# Designing a nanobody against a DUF2528 family protein

This site asks a binder to cover greasy side chains while satisfying the polar groups between them. On the target, a DUF2528 family protein from Flavobacteriaceae, a helix mixes aspartates and amides with exposed phenylalanines, and nearby loops add tyrosines, a proline and glutamates.

Target sequence, possibly one domain of the protein: MIMNILSLLKQAYKTNINLKKTKIMIRTYKYAYDFGSAYATLEIDTDVLSKDDATQLLNFFAWDWDNENDVYDELAKKYALSAIKFATHNSHNLIGVLSDFKEAEGYPELNGVYGIKLIYVEGLEIEESELELLER

Starting nanobody: DVQLVESGGGLVQPGGSLRLSCAASESIDRLQPMAWYRQGPGEQRELVAVILSGGMSFYADSVKGRFTISRDNAKNMVYLLMSNLRPEDTAVYYCNRGRRGPWGQGTQVTVSS

In silico complex, binder last:
Amino acid sequence: MIMNILSLLKQAYKTNINLKKTKIMIRTYKYAYDFGSAYATLEIDTDVLSKDDATQLLNFFAWDWDNENDVYDELAKKYALSAIKFATHNSHNLIGVLSDFKEAEGYPELNGVYGIKLIYVEGLEIEESELELLER
Amino acid sequence: DVQLVESGGGLVQPGGSLRLSCAASESIDRLQPMAWYRQGPGEQRELVAVILSGGMSFYADSVKGRFTISRDNAKNMVYLLMSNLRPEDTAVYYCNRGRRGPWGQGTQVTVSS
Repeated sequence: MIMNILSLLKQAYKTNINLKKTKIMIRTYKYAYDFGSAYATLEIDTDVLSKDDATQLLNFFAWDWDNENDVYDELAKKYALSAIKFATHNSHNLIGVLSDFKEAEGYPELNGVYGIKLIYVEGLEIEESELELLER
Repeated sequence: DVQLVESGGGLVQPGGSLRLSCAASESIDRLQPMAWYRQGPGEQRELVAVILSGGMSFYADSVKGRFTISRDNAKNMVYLLMSNLRPEDTAVYYCNRGRRGPWGQGTQVTVSS
């Protein structure tokens, strides 16, 4: 059976619309900390991670969050801060920070399977040359 | 205060299976995750698995692929199906609504040949 050109065009059109809808459901959060001293970028797929799921994650970690704010915004902020802390404390890049989250209790994998993906992280640089003696 | 009672522990051989149960005295809040923890002899309590009300679940690396957490919100029950048990899984297992107490008495699982 030979599929006609109109049928192929309809399939391509439906695929393109589905890709567009998928992009709308993904929120990208780019954070800078302390005037660009550290950074974190996360994606949240709101079609995979529901508002109820995000609320339960916030409640599980007992994070101090504002329940009047968008729950995804609050969750992204908490993950971004945790990612920057791991990167800073352990001097880790993205791969190391992903491993740090895996070893920490209760964190879902940040590879997108559960709707949360860590895209980028850069911790604070702590250098001896930045020490300034104030008193002896 | 919601009381959580763990049961289903026992002595099993390596490679065996057990299903733990956690009965809640009241309805579990729809926005409250449920979790299983364990504490081995002389060790700190560690998280084993977490389940959200919609069924999304997370596992410690040490049990991933062997343990399955589930919940029945209508019955106020949480379960932990443990398969391919190893001696290092020997511990008292606790059910909890989060990362904080209060803790129940738990249920002892002993894996020994």

Every structure and outcome here comes from computational prediction and assessment of the interface, with nothing measured. Numbering is sequential along each chain, without an antibody scheme. Each mutant is built on the current lead, initially the starting nanobody, and compared with it.

## F58W and R100N

The binder's Phe58, in CDR2, rests against target Leu57, Pro108 and Tyr114, while Arg100 in CDR3 only grazes target Ala62. With F58W and R100N, the mutant is predicted to bind far less strongly than the current lead. No reliable pose emerges, so contacts cannot explain the loss.

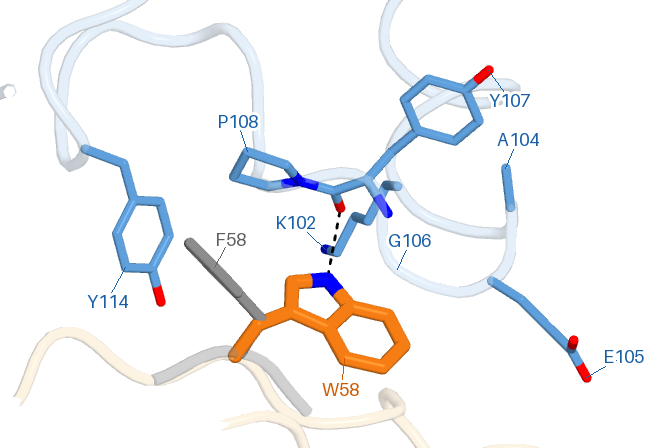
F58W near target Pro108 and Tyr114, with the old side chain gray, the new one orange and target residues blue. The close-ups each come from a single predicted structure, whose polar contacts are dashed; some don't hold up in repeat predictions, and the text doesn't count them.

## R30Y and P33Y

In CDR1, Arg30 forms a salt bridge with target Asp52, and Pro33 lies against target Gln56 and Phe60. The mutant with tyrosine at both positions should bind much less avidly. Its placement is uncertain, but tyrosine cannot replace arginine's charge and may be too large for the proline's space.

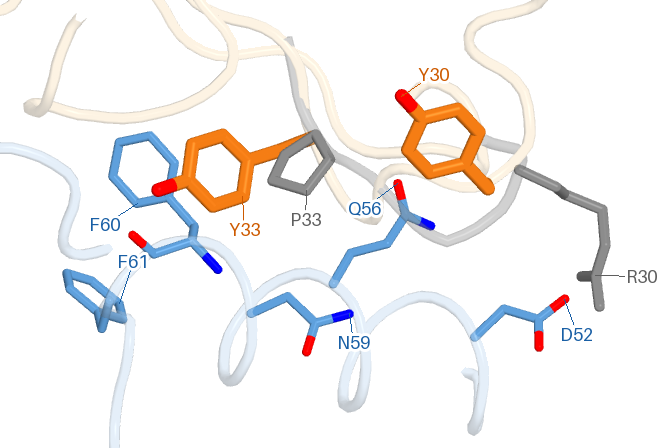
R30Y and P33Y overlaid on the lead's pose, near target Asp52, Gln56 and Phe60.

## P33S and S57G

P33S replaces the same proline, and S57G alters a CDR2 serine whose backbone hydrogen-bonds to target Tyr114. If both are introduced, the predicted verdict is severe impairment. The model finds no convincing complex. Both substitutions add backbone freedom, which may loosen the binding loops.

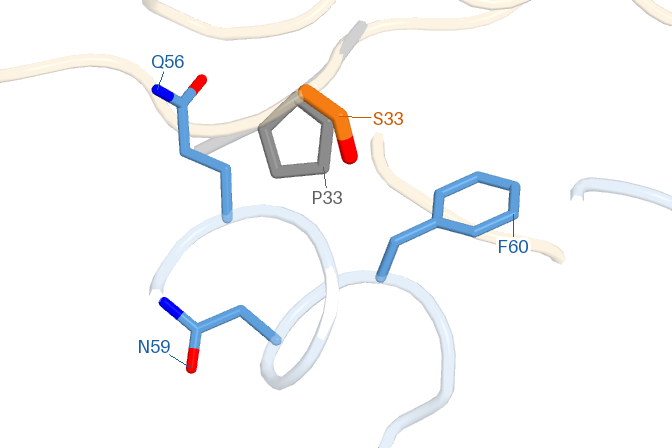
P33S overlaid on the lead's pose, near target Gln56, Asn59 and Phe60.

## M56L and S57L

The binder's Met56 packs against target Leu49 and Tyr114, beside the backbone bond from binder Ser57. When both become leucine, predicted binding gets much worse. No dependable pose results. Branched side chains may fit this spot less well than flexible methionine and small serine.

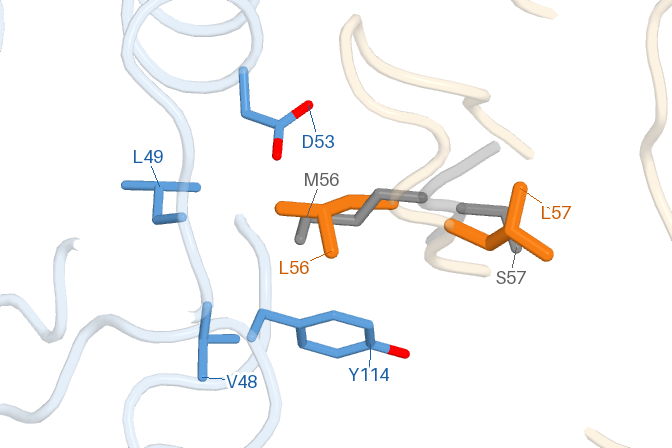
M56L and S57L overlaid on the lead's pose, near target Val48, Leu49 and Tyr114.

## M56I and R99N

M56I again replaces the methionine, while R99N shortens a CDR3 arginine that lies across target Phe60 and Phe61. The model expects binding to fall steeply. It cannot place the mutant with confidence. Arginine's long chain and flat, charged tip suit aromatic rings, so losing them could contribute.

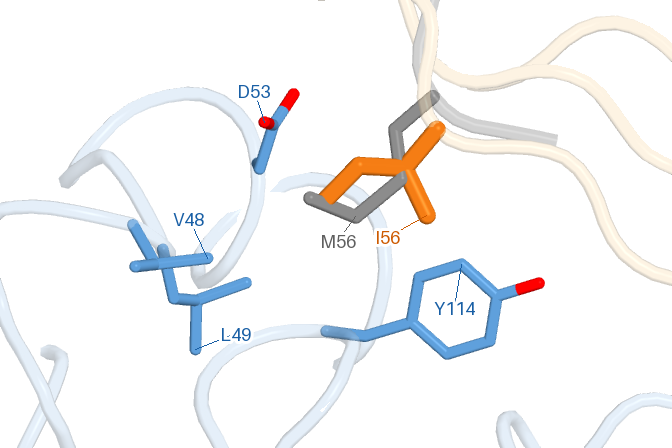
M56I near target Val48, Leu49 and Tyr114.

## S53Y and G98K

Ser53 in CDR2 hydrogen-bonds to target Gln56 through both backbone and side chain, and Gly98 in CDR3 skims target Phe60. With S53Y and G98K, the mutant is predicted to bind less strongly than the current lead. Binder Tyr53 keeps only the backbone bond, and Lys98 still makes little contact. The missing serine hydroxyl bond is a plausible cause, although it is not tested alone.

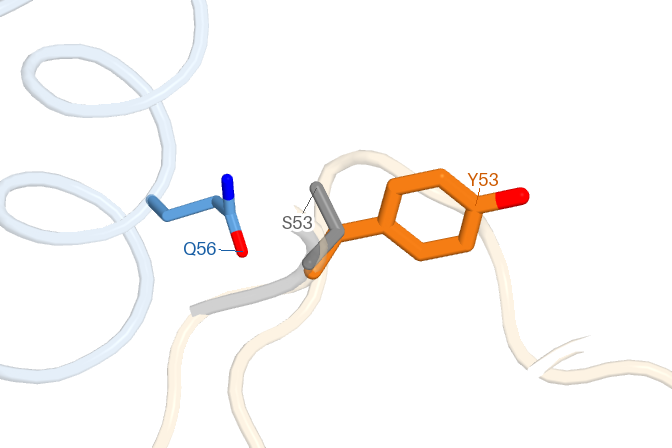
S53Y beside target Gln56.

## D29F and M56I

Asp29 in CDR1 has no consistent target contact, whereas binder Met56 reaches target Leu49 and Tyr114. The D29F and M56I mutant should bind less avidly. The new Phe29 finds no steady partner, and the shorter Ile56 retains target Tyr114 but loses Leu49.

Elsewhere, binder Gly54 gains a backbone hydrogen bond to target Asp53, and binder Arg99 bonds to the backbone of target Phe60. However, CDR1 loses the Arg30 salt bridge and the packing of Leu31 on target Asp52 and Thr55. These losses probably outweigh the gains.

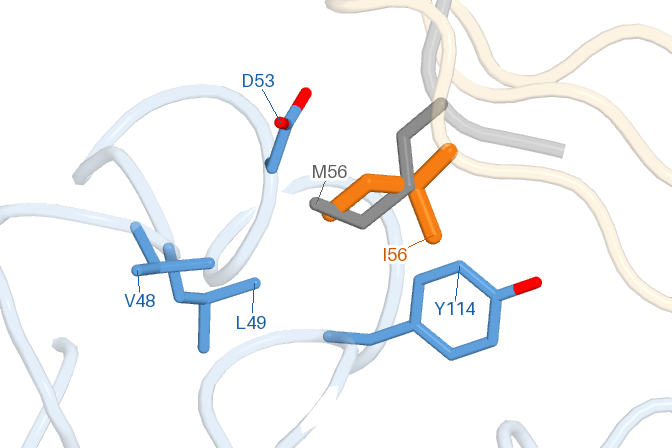
M56I with target Leu49, Asp53 and Tyr114.

## R99G and R100K

The binder's Arg99 covers target Phe60 and Phe61, and Arg100 brushes target Ala62. If R99G and R100K are introduced, the computed verdict is impairment. Gly99 makes no lasting contact, and Lys100 only grazes target Asn59. Uncovering the aromatic rings seems the likelier cost.

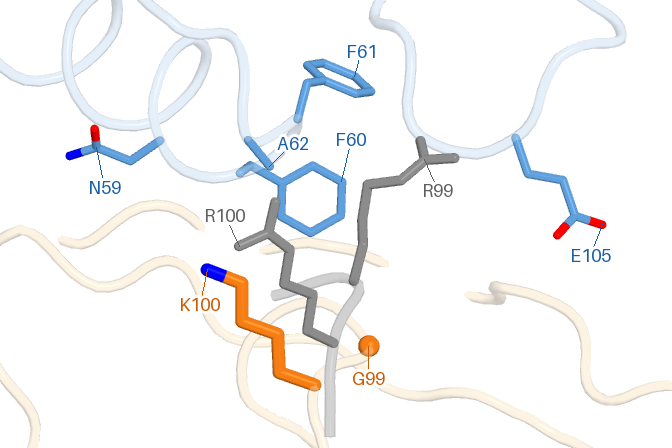
R99G and R100K near target Asn59, Phe60, Phe61 and Ala62.

## L31I and S53K

Leu31 in CDR1 packs on target Asp52 and Thr55, and its backbone bonds to target Asn59. Binder Ser53 holds target Gln56. With L31I and S53K, predicted binding gets far worse. No trustworthy pose is found. Branching closer to the backbone could disturb CDR1, and lysine is a poor stand-in for a short hydroxyl.

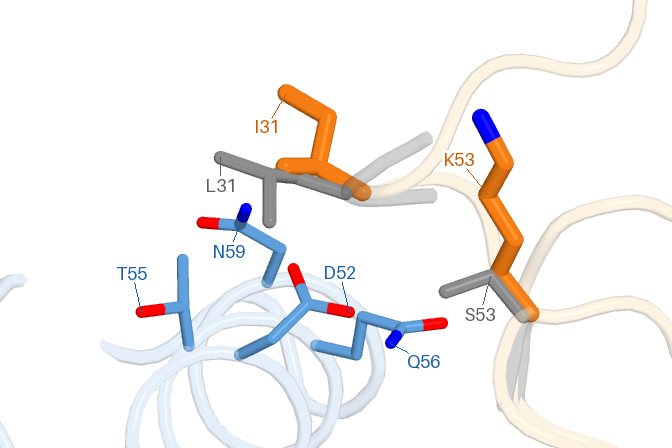
L31I and S53K near target Asp52, Thr55, Gln56 and Asn59.

## G98F and R99L

G98F and R99L put hydrophobic side chains into CDR3, where the glycine skims target Phe60 and the arginine covers both Phe60 and Phe61. The model expects binding to drop sharply. The pose is unresolved, but adding grease near these rings appears insufficient.

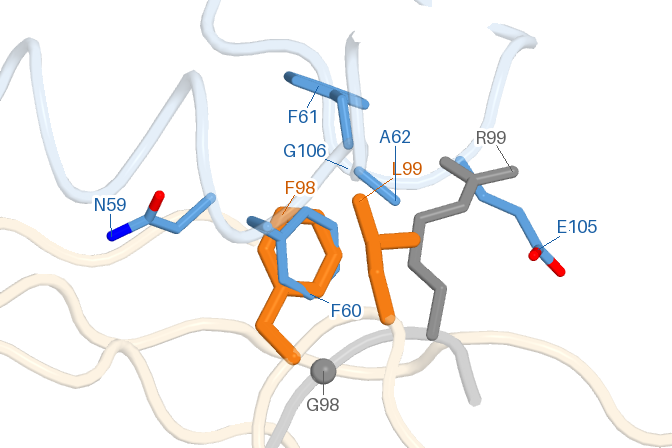
G98F and R99L overlaid on the lead's pose, near target Phe60 and Phe61.

## F58W and G98N

The binder's Phe58 sits on target Leu57, Pro108 and Tyr114, and Gly98 lies at the edge of target Phe60. With F58W and G98N, the mutant is predicted to bind more strongly, and it becomes the current lead.

Trp58 keeps the old packing, extends it to target Gly106 and Tyr107, and hydrogen-bonds to the Gly106 backbone. A broad indole with an NH donor suits a loop offering both nonpolar surface and a carbonyl. Asn98 makes only slight contact with target Phe60. The contacts point to tryptophan, but its poor showing alongside R100N means it cannot take sole credit.

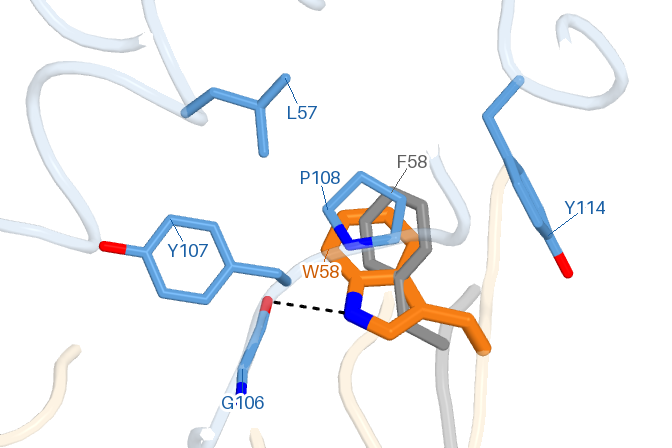
F58W among target Leu57, Gly106, Tyr107, Pro108 and Tyr114.

## G54S and R100N

In the new lead, neither Gly54 in CDR2 nor Arg100 in CDR3 touches the target consistently. The G54S and R100N mutant should bind more avidly, and both substitutions are carried forward.

Ser54 hydrogen-bonds to target Asp53, while Asn100 just brushes target Ala62. A small hydroxyl donor beside a carboxylate is a reasonable source of the gain, though it is not isolated. The current lead now contains F58W and R100N, which fare badly together on the starting sequence. Their effect seems to depend on context in a way the contacts do not explain.

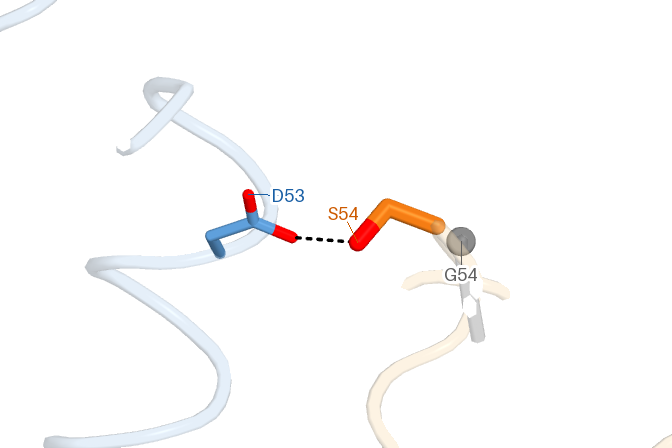
G54S beside target Asp53.

## S53R and S57I

The binder's Ser53 bonds to target Gln56, and the backbone of binder Ser57 bonds to target Tyr114. If S53R and S57I are introduced, the predicted verdict is heavy impairment. No credible pose remains. Larger side chains may crowd the close approach that these bonds require.

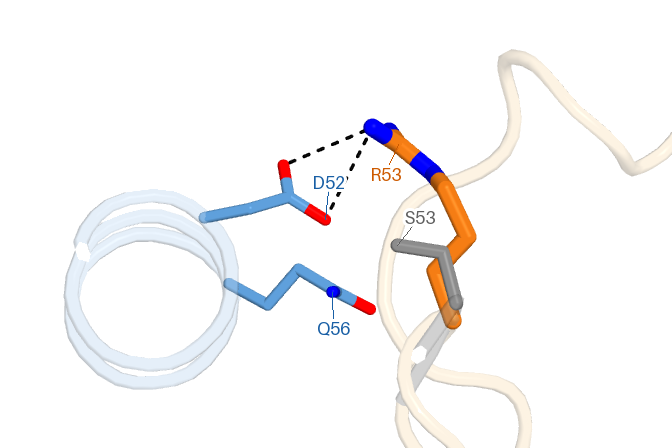
S53R near target Asp52 and Gln56.

## A35G and W58Y

Ala35 in CDR1 lightly touches target Phe60. Binder Trp58 packs on target Leu57, Tyr107, Pro108 and Tyr114 and bonds to the Gly106 backbone. With A35G and W58Y, modelled binding gets much worse.

Tyr58 preserves all of these contacts, including the hydrogen bond, while Gly35 loses its touch on target Phe60. So small a change does not account for so large a drop. The smaller ring may fill the space less well, or glycine may destabilize the nanobody's strand.

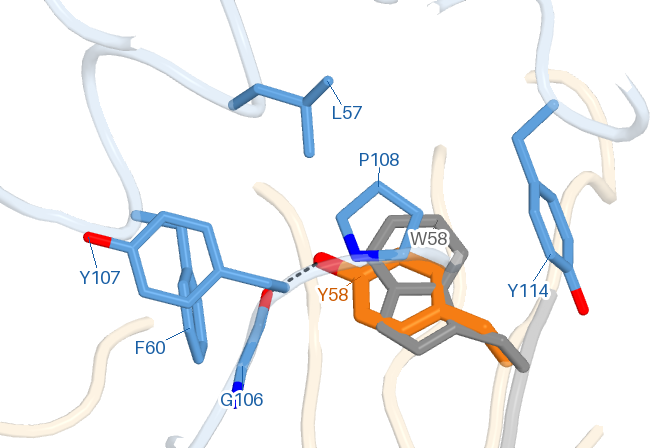
W58Y among target Leu57, Gly106, Tyr107, Pro108 and Tyr114.

## S53P and R99Y

S53P replaces the serine that holds target Gln56, and R99Y replaces the arginine now resting on target Phe60. The model expects binding to fall a long way. It settles on no firm pose. Proline has neither a hydroxyl nor a backbone NH and could reshape CDR2, so tyrosine's own effect is unknown.

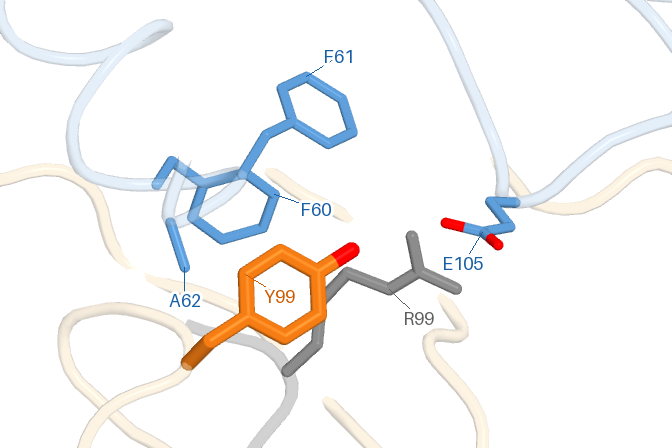
R99Y near target Phe60 and Phe61.

## L31V and S54A

The binder's Leu31 contacts target Asp52, Thr55 and Asn59, and binder Ser54 bonds to target Asp53. With L31V and S54A, the mutant is predicted to bind far less strongly. Its position is undetermined. Alanine cannot make the hydroxyl bond, but earlier leads dock without it, which casts suspicion on the shorter, branched valine.

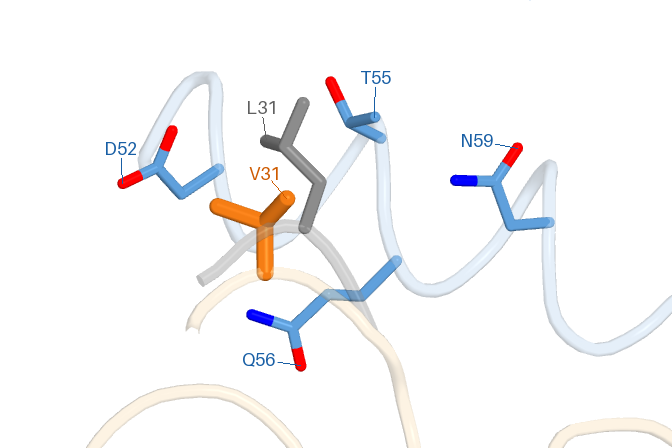
L31V near target Asp52, Thr55 and Asn59.

## L52R and S54D

Leu52 in CDR2 packs against target Asp53 and Gln56, next to the bond from binder Ser54. The L52R and S54D mutant should bind much less avidly. No pose is well supported. The new aspartate would face target Asp53 and probably repel it, and arginine may not fit the leucine's space.

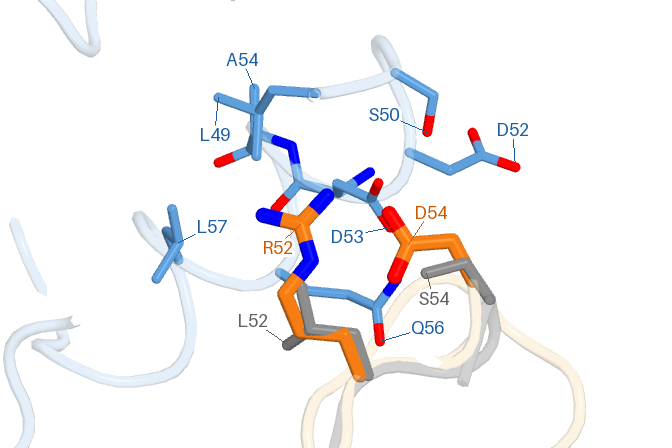
L52R and S54D overlaid on the lead's pose, near target Asp53 and Gln56.

## Q32K and N98L

Gln32 in CDR1 grazes target Gln56 and Asn59, and Asn98 in CDR3 grazes target Asn59 and Phe60. If Q32K and N98L are introduced, the computed verdict is marked impairment. The model offers no reliable complex, and such light contacts do not explain why. These amides may help shape their own loops.

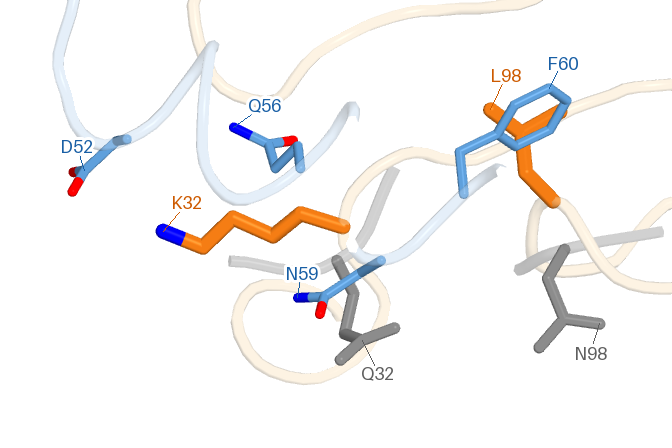
Q32K and N98L overlaid on the lead's pose, near target Gln56, Asn59 and Phe60.

## The resulting design

The best design carries G54S, F58W, G98N and R100N. It has a confidently modelled interface and is predicted to bind far better than the starting nanobody.

Final nanobody: DVQLVESGGGLVQPGGSLRLSCAASESIDRLQPMAWYRQGPGEQRELVAVILSSGMSWYADSVKGRFTISRDNAKNMVYLLMSNLRPEDTAVYYCNRNRNGPWGQGTQVTVSS

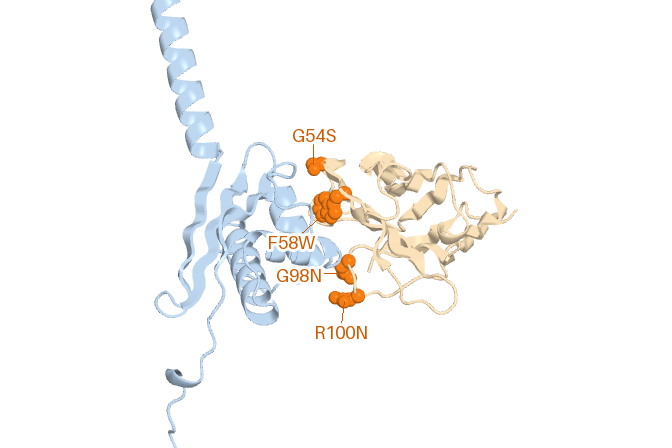
The whole final complex, with the target pale blue, the binder pale orange and the side chains that differ from the start as orange spheres.

## What this target wants

Along the target helix, the predictions favor a positive charge at binder position 30 for target Asp52, and leucines at 31 and 52 for packing. Small hydroxyl side chains at binder 53 and 54 meet target Gln56 and Asp53. Target Phe60 is covered by the binder's Pro33, Leu47, Val50 and Arg99.

At the target loops, the predictions favor tryptophan at binder 58, spanning target Leu57, Tyr107, Pro108 and Tyr114 and bonding to the Gly106 backbone. Flexible methionine at binder 56 reaches target Val48, Leu49 and Tyr114, with a small serine at 57 beside it. The framework also takes part, with Leu47 contacting target Glu105, and Asp61 and Lys64 forming salt bridges to target Lys102 and Glu109. These framework residues are untested.

The predictions argue against bulk at binder 53 and 57, branched replacements at 31 and 56, an acid facing target Asp53, and the loss of Pro33 or Arg99. Asparagine is the favored choice so far at binder 98 and 100, despite little contact. Because every mutant pairs two substitutions, each preference is an inference that holds best in the sequence where it appears.